# Point mutations in a nanobody modelled against ribosomal protein bL21

The starting design was a 120-residue nanobody (VHH) that lay across several β-strands and neighbouring loops of large ribosomal subunit protein bL21 from Campylobacter jejuni subsp. jejuni (serotype O:23/36). All structures and binding outcomes here were computed, and none was measured experimentally.

Target sequence: MYAIIKHSGKQYKVSVGDELKLDHFEAESKASIEVSEVLAINDKELKVGAPFVAGAKVVLEVINHGKDKKVVIYKKRRRKDSKLKRGFRRQFTRVVVKDIKA

Starting design: QVQLQESGGGLVQAGGSLRLSCAASGSIGEIIYEGWYRQAPGKQRELLASITSLGTTEYADSVKDRFTISRDNAKNTVYLQINSLKPEDTAVYYCNSRQLDEDRILENYWGQGTQVTVSS

Structure prediction before any mutation:
């Protein structure tokens, strides 16, 4: 069983027990988050929302927050990257999928 | 560390029943998901039944009318009742537990397995 959820403009394929890195949002560790923007659920059969599957919810628990490792961009035409390696650190919120309710 | 111990397997005639147990011991954390899997020789491990920390159960289509997962929180034990057994159910049965430990790291624990053999 899996669901496709929408969160902060991005889509995630999730199953119970998965850990996800979502775009950062304000929440305390151990907070429970319900996602109602469920685009699809594949249980015994695929249910596709129009746009969301009615009555479906995905329950997440916030683990913590963090930043991704520095992303170093190497391009031959970018002089600043060759002289000063530029990094971009994506802020994220780690969550675990506790339940999928159809 | 968490240790999972399966028991209750064995030899049974077709049409028979067994109750498999998975006892957890050690530094048990926040349980997110518990599952029963099986692996027959030459096949991949397949999910049979699962139960979430919120009590939601799921079953594989091949077993949904014959198998039942349940949990005893007081004993930290998960059960799989397996009924109307067929020779094709012959496999090693494994339990799985996914937990957040005290450092809030998501851990994935497996038992050693218990053999189920169904004779015709």
């Amino acid at each position: 069983m899996y669901a496709i959820i929408k969160h902060s403009g991005k889509q995630y394929k999730v199953s119970v027990g998965d850990e996800l890195k979502l775009d950062h949002f304000e929440a305390e560790s151990k907070a429970s988050i319900e996602v109602s923007e469920v685009l699809a659920i594949n249980d015994k059969e695929l249910k596709v929302g129009a746009p969301f599957v009615a009555g479906a919810k995905v329950v997440l628990e916030v683990i913590n927050h963090g930043k991704d490792k520095k992303v170093v961009i190497y391009k031959k035409r970018r002089r600043k990257d060759s002289k000063l390696k530029r990094g971009f650190r994506r802020q994220f919120t780690r969550v675990v999928v506790k339940d999928i309710k159809a | 560390q968490v240790q999972l111990q399966e028991s209750g397997g064995g030899l049974v005639q077709a049409g028979g029943s067994l109750r498999l147990s998975c006892a957890a011991s050690g530094s048990i954390g926040e349980i997110i998901y518990e599952g029963w899997y099986r692996q027959a020789p030459g096949k991949q491990r397949e999910l049979l039944a699962s139960i979430t920390s919120l009590g939601t159960t799921e079953y594989a289509d091949s077993v949904k009318d014959r198998f039942t997962i349940s949990r005893d929180n007081a004993k930290n034990t998960v059960y799989l009742q397996i009924n109307s057994l067929k020779p094709e159910d012959t496999a090693v049965y494994y339990c799985n537990s996914r937990q957040l430990d005290e450092d809030r790291i998501l851990e994935n624990y497996w038992g050693q397995g218990t053999q189920v053999t169904v004779s015709s």

Residues were numbered sequentially along each chain, without an antibody numbering scheme. In the binder's CDR1, Glu30 paired with target Lys98, Ile32 met target Val96 and Lys98, and Tyr33 rested on target Val16. CDR2 stretched from target Val59 and Asp99 past Val16 to Met1. CDR3 placed Leu100 and Arg104 against target Ile63, and Leu106 against target Glu19 and Val96. Each mutant was made from the working design, the most favourable sequence at that point, and compared with it.

## 1. R104K

Against the working design, R104K was predicted to give a much poorer binder. Binder Arg104 had formed a salt bridge with target Glu61, hydrogen-bonded to Ser29 and the Val62 backbone, and lain against Lys30 and Ile63. Lysine kept Ser29 and Ile63 and added a backbone hydrogen bond with target Arg94, but lost the rest. Positive charge alone was apparently insufficient without arginine's branched guanidinium group.

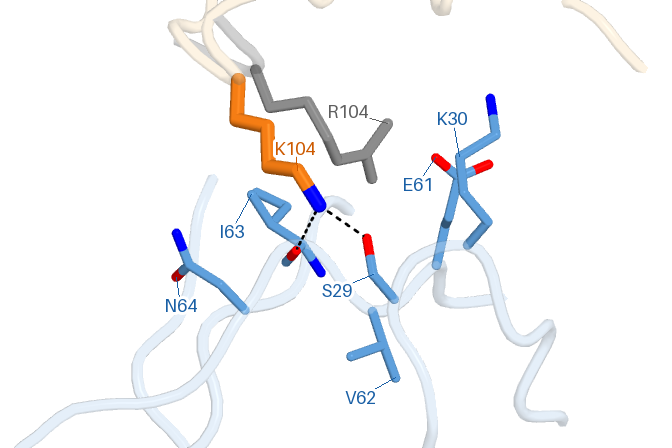
R104K with target Ser29, Lys30, Glu61, Val62, Ile63 and Asn64, showing the old side chain in gray, the new one in orange and target residues in blue. These views use one predicted model apiece and draw its polar contacts as dashes; the description keeps to bonds found in a majority of the models.

## 2. L100Y

Introducing L100Y sharply decreased the predicted affinity. Binder Leu100 had made a hydrophobic contact with target Ile63, whereas the mutant could not be placed reliably on the target. A bulky, rigid ring may have fitted this spot poorly.

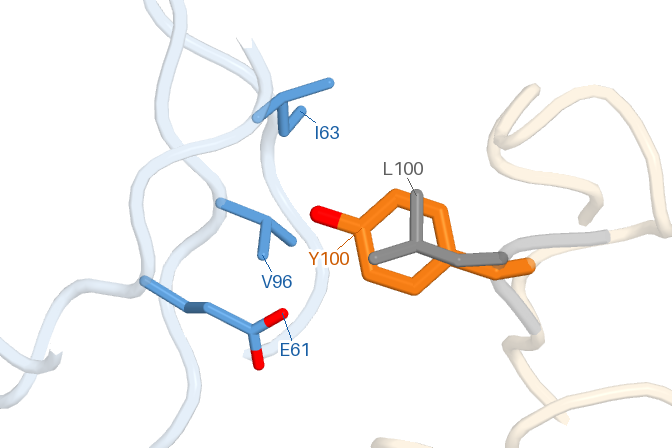
L100Y with target Glu61, Ile63 and Val96.

## 3. L106F

When introduced into the binder, L106F severely impaired modelled binding. Binder Leu106 had rested on target Glu19 and Val96, and no dependable complex emerged with phenylalanine. Both residues are hydrophobic, so size or shape was the likelier difficulty.

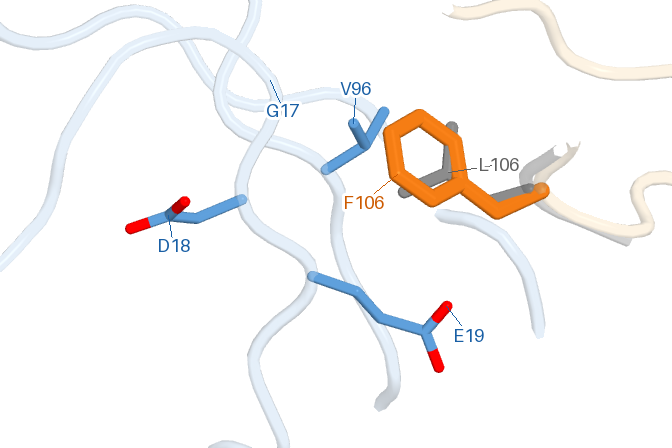
L106F overlaid on the earlier design's pose, with target Gly17, Asp18, Glu19 and Val96.

## 4. R104H

Carrying R104H, the binder was greatly weakened in predicted binding. Its position on the target became uncertain. Histidine is shorter than arginine and mostly uncharged at neutral pH, so it probably could not reproduce the links to target Glu61 and the Val62 backbone.

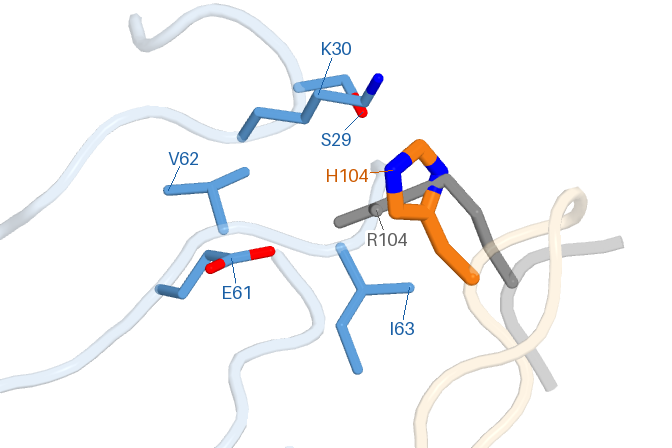
R104H overlaid on the earlier design's pose, with target Ser29, Lys30, Glu61, Val62 and Ile63.

## 5. R104S

For R104S, computed binding was far lower. The mutant had no well-defined binding mode. Serine offers neither a charge for target Glu61 nor a long stem to lie along Ile63, which reinforced the inference that arginine served several roles at once.

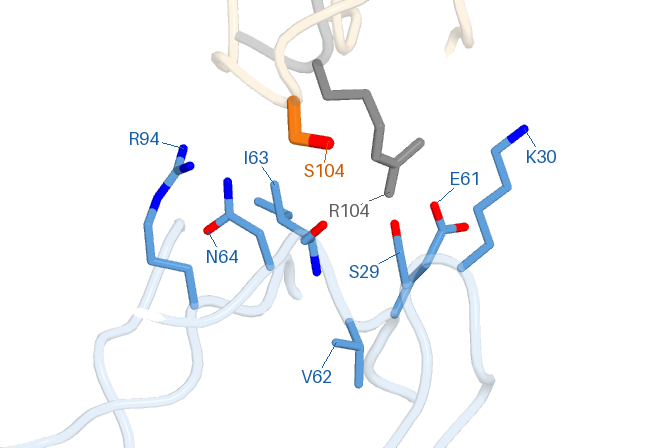
R104S overlaid on the earlier design's pose, with target Ser29, Lys30, Glu61, Val62, Ile63, Asn64 and Arg94.

## 6. E58K

Applied to the binder, E58K was predicted to benefit binding. In CDR2, Glu58 had touched target Met1 while sitting close to the like charge of target Asp43. Lysine kept the Met1 contact and formed a salt bridge with Asp43, and this exchange of repulsion for attraction plausibly explained the gain. Hydrogen bonds also appeared from binder Thr52 to target Asp99 and from binder Arg98 to the target Val16 backbone. This mutant became the working design.

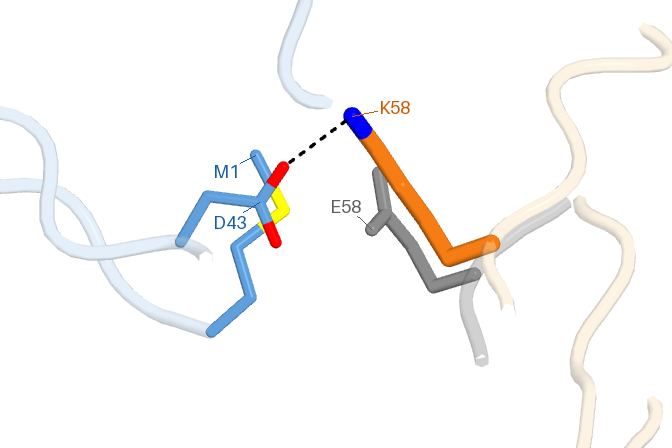
E58K with target Met1 and Asp43.

## 7. E30R

Relative to the working design, E30R was predicted to give a poorer binder. Binder Glu30 had paired with target Lys98 despite the nearby negative charge of target Glu61. Arginine paired with Glu61 instead and pressed against the positive target Lys30. Binder Arg104 lost its own contacts with those two residues, suggesting that the arginines competed, and binder Arg98 lost its bond to target Val16. New contacts from binder Leu54 to target Lys98 and from binder Arg104 to target Arg94 evidently did not compensate.

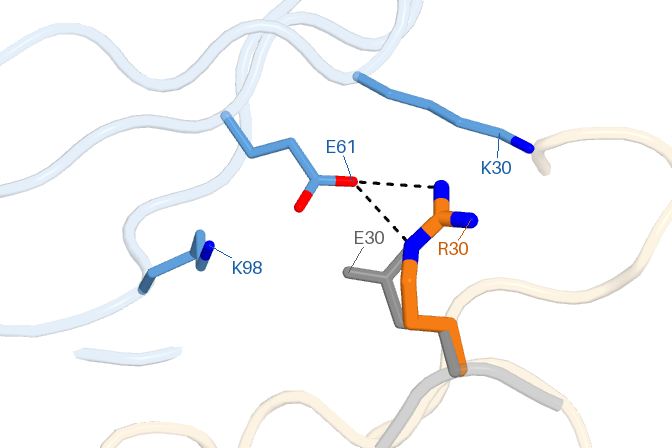
E30R with target Lys30, Glu61 and Lys98.

## 8. L54R

Introducing L54R greatly decreased the expected affinity. Binder Leu54, in CDR2, had lain against target Val59 and Asp99, while the mutant's placement was unreliable. Although arginine could in principle pair with Asp99, it may have been a poor partner for the nonpolar Val59.

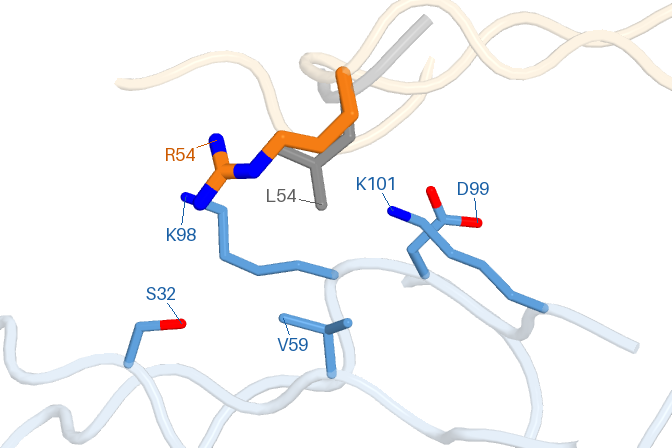
L54R overlaid on the earlier design's pose, with target Ser32, Val59, Lys98, Asp99 and Lys101.

## 9. L100H

Once introduced, L100H strongly impaired predicted binding. No trustworthy arrangement of the complex was obtained. Like tyrosine, histidine put a flat ring with polar atoms where leucine had met target Ile63, perhaps spoiling a close aliphatic fit.

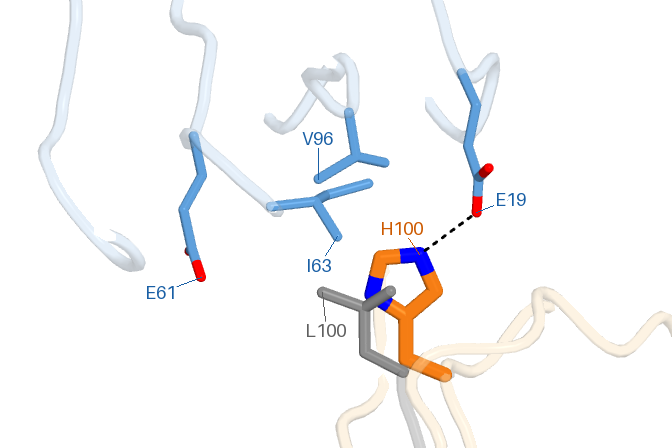
L100H with target Glu19, Glu61, Ile63 and Val96.

## 10. Y33N

Carrying Y33N, the binder was improved in predicted binding. The smaller asparagine still touched target Val16, as tyrosine had, while binder Arg98 moved its hydrogen bond from the backbone of target Val16 to that of Gly17. Removing the ring may have let CDR3 settle more comfortably, although the contacts did not establish a cause. The working design now carried Y33N/E58K.

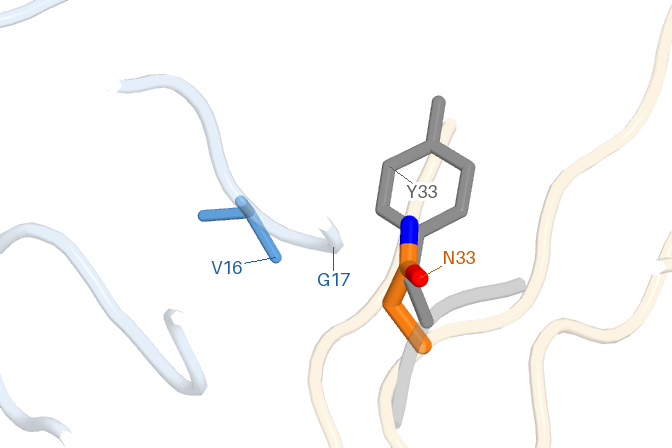
Y33N with target Val16 and Gly17.

## 11. L100I

For L100I, modelled binding was much lower. Even this isomer of leucine left the binder without a credible position on the target. Isoleucine branches closer to the backbone, so the result, together with those for tyrosine and histidine, suggested that leucine's particular shape mattered beside target Ile63.

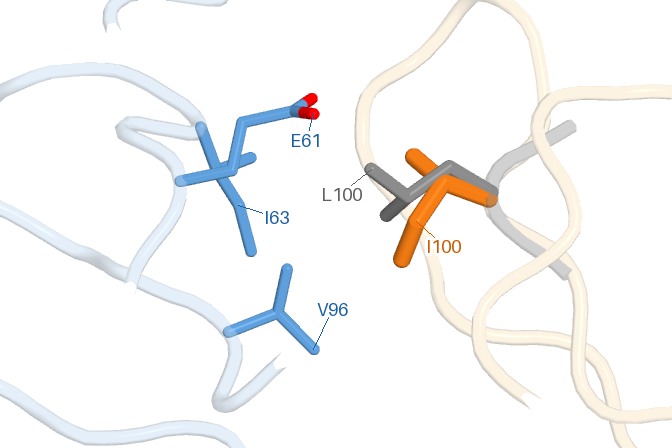
L100I overlaid on the earlier design's pose, with target Glu61, Ile63 and Val96.

## 12. T52D

Applied to the working design, T52D was predicted to be highly detrimental. Binder Thr52 had touched target Val16 and hydrogen-bonded to Asp99, and the mutant could not be positioned with any certainty. Aspartate replaced a hydrogen-bond donor with a negative charge, which would be expected to repel Asp99.

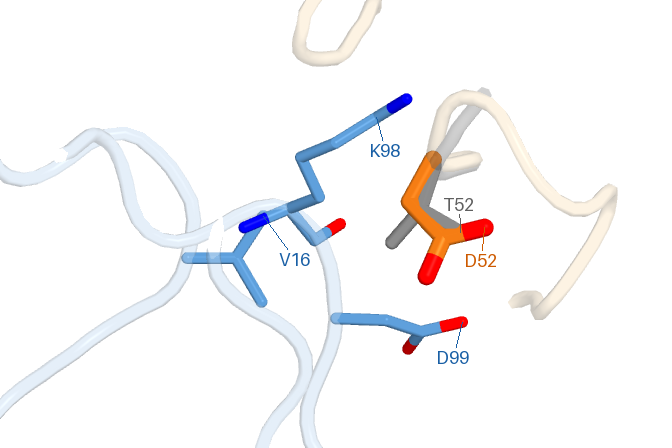
T52D overlaid on the earlier design's pose, with target Val16, Lys98 and Asp99.

## 13. L54I

Against the working design, L54I was predicted to leave a weaker binder. Isoleucine retained leucine's contacts with target Val59 and Asp99, but the hydrogen bond from binder Thr52 to Asp99 disappeared. The altered branching may have shifted CDR2 enough to break it.

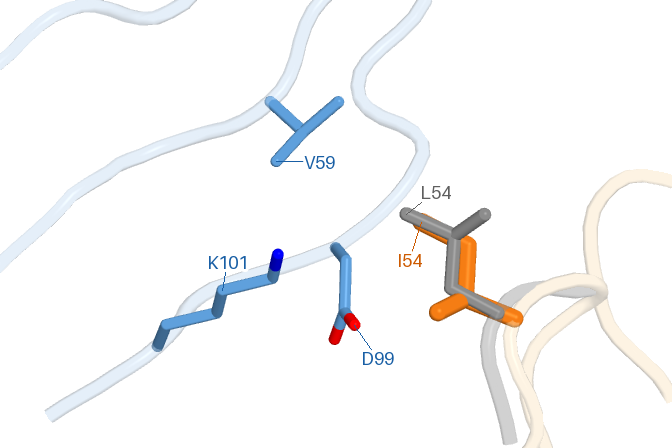
L54I with target Val59, Asp99 and Lys101.

## 14. E30Q

Introducing E30Q lowered the computed affinity by a large margin. Glutamine removed the repulsion from target Glu61 and hydrogen-bonded to it, but gave up the salt bridge with target Lys98. E30R had also lost that bridge, so it appeared to be worth more than relief of the repulsion.

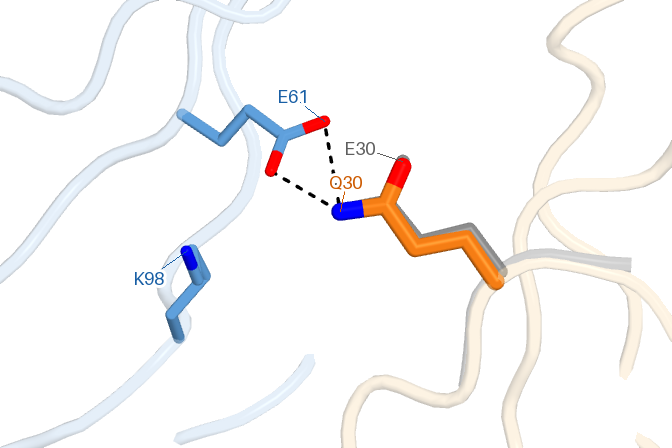
E30Q with target Glu61 and Lys98.

## 15. L106V

In this binder, L106V impaired predicted binding. Leu106 had rested on target Val96 in the working design, whereas valine touched only target Glu19. Binder Arg98 also shifted its hydrogen bond from target Gly17 back to Val16. With phenylalanine apparently too bulky and valine too short, leucine seemed the best match for this site.

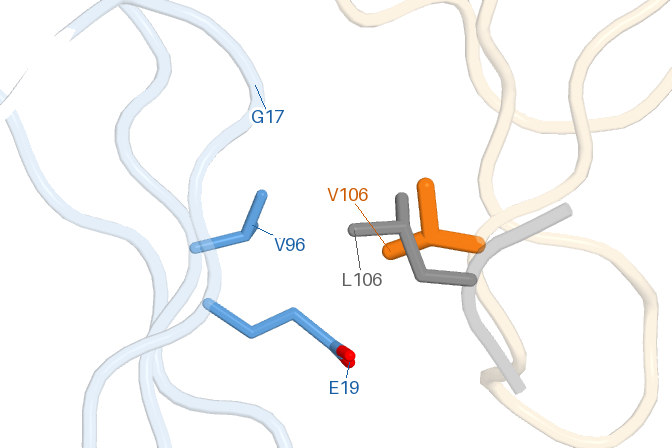
L106V with target Gly17, Glu19 and Val96.

## 16. L54Y

Carrying L54Y, the binder was weaker in modelled binding. Tyrosine kept the contacts with target Val59 and Asp99 and also reached target Lys98, as did binder Ile32. These added contacts did not explain the decline, and the working design kept Leu54.

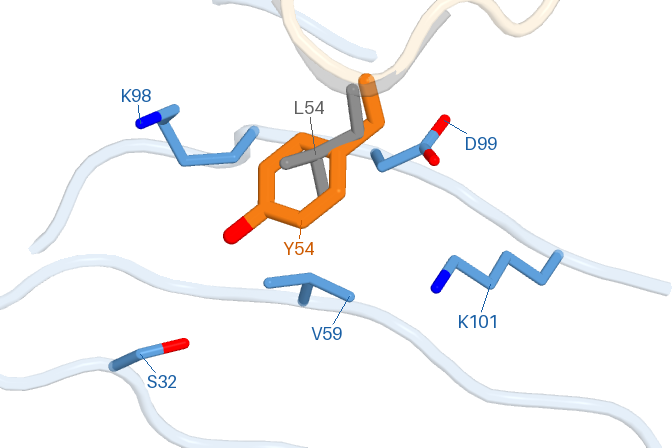
L54Y with target Ser32, Val59, Lys98, Asp99 and Lys101.

## Final design and the target's preferences

The best design overall was Y33N/E58K, which was predicted to bind better than the starting design. Its interface was modelled with moderate confidence and included a salt bridge from framework Asp61 to target Lys44, although framework Lys64 lay near that same positive charge.

Final design: QVQLQESGGGLVQAGGSLRLSCAASGSIGEIINEGWYRQAPGKQRELLASITSLGTTKYADSVKDRFTISRDNAKNTVYLQINSLKPEDTAVYYCNSRQLDEDRILENYWGQGTQVTVSS

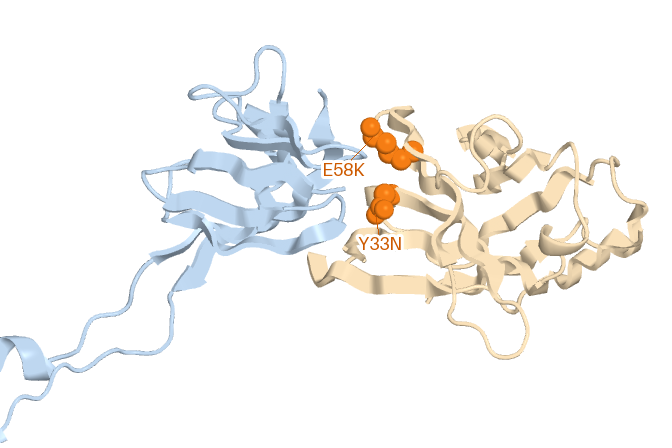
The whole final complex, with the target in pale blue, the binder in pale orange and the side chains changed by Y33N/E58K as orange spheres.

The predictions favoured matched charges at three binder positions: Arg104 for target Glu61 and the Val62 backbone, Glu30 for target Lys98, and Lys58 for target Asp43. At the nonpolar contacts they favoured leucine over every alternative tried, with Leu54 against target Val59, Leu100 against Ile63 and Leu106 against Val96. Binder Thr52 and Thr56 supplied hydrogen bonds to target Asp99, though Thr56 was never varied, and asparagine was preferred to tyrosine at binder position 33, beside target Val16.

The predictions disfavoured acidic residues facing target Asp43 or Asp99, loss of the negative charge at binder position 30, and rings or β-branched side chains in place of the three leucines. They also argued against arginine at binder position 54 and against replacing Arg104, even with lysine.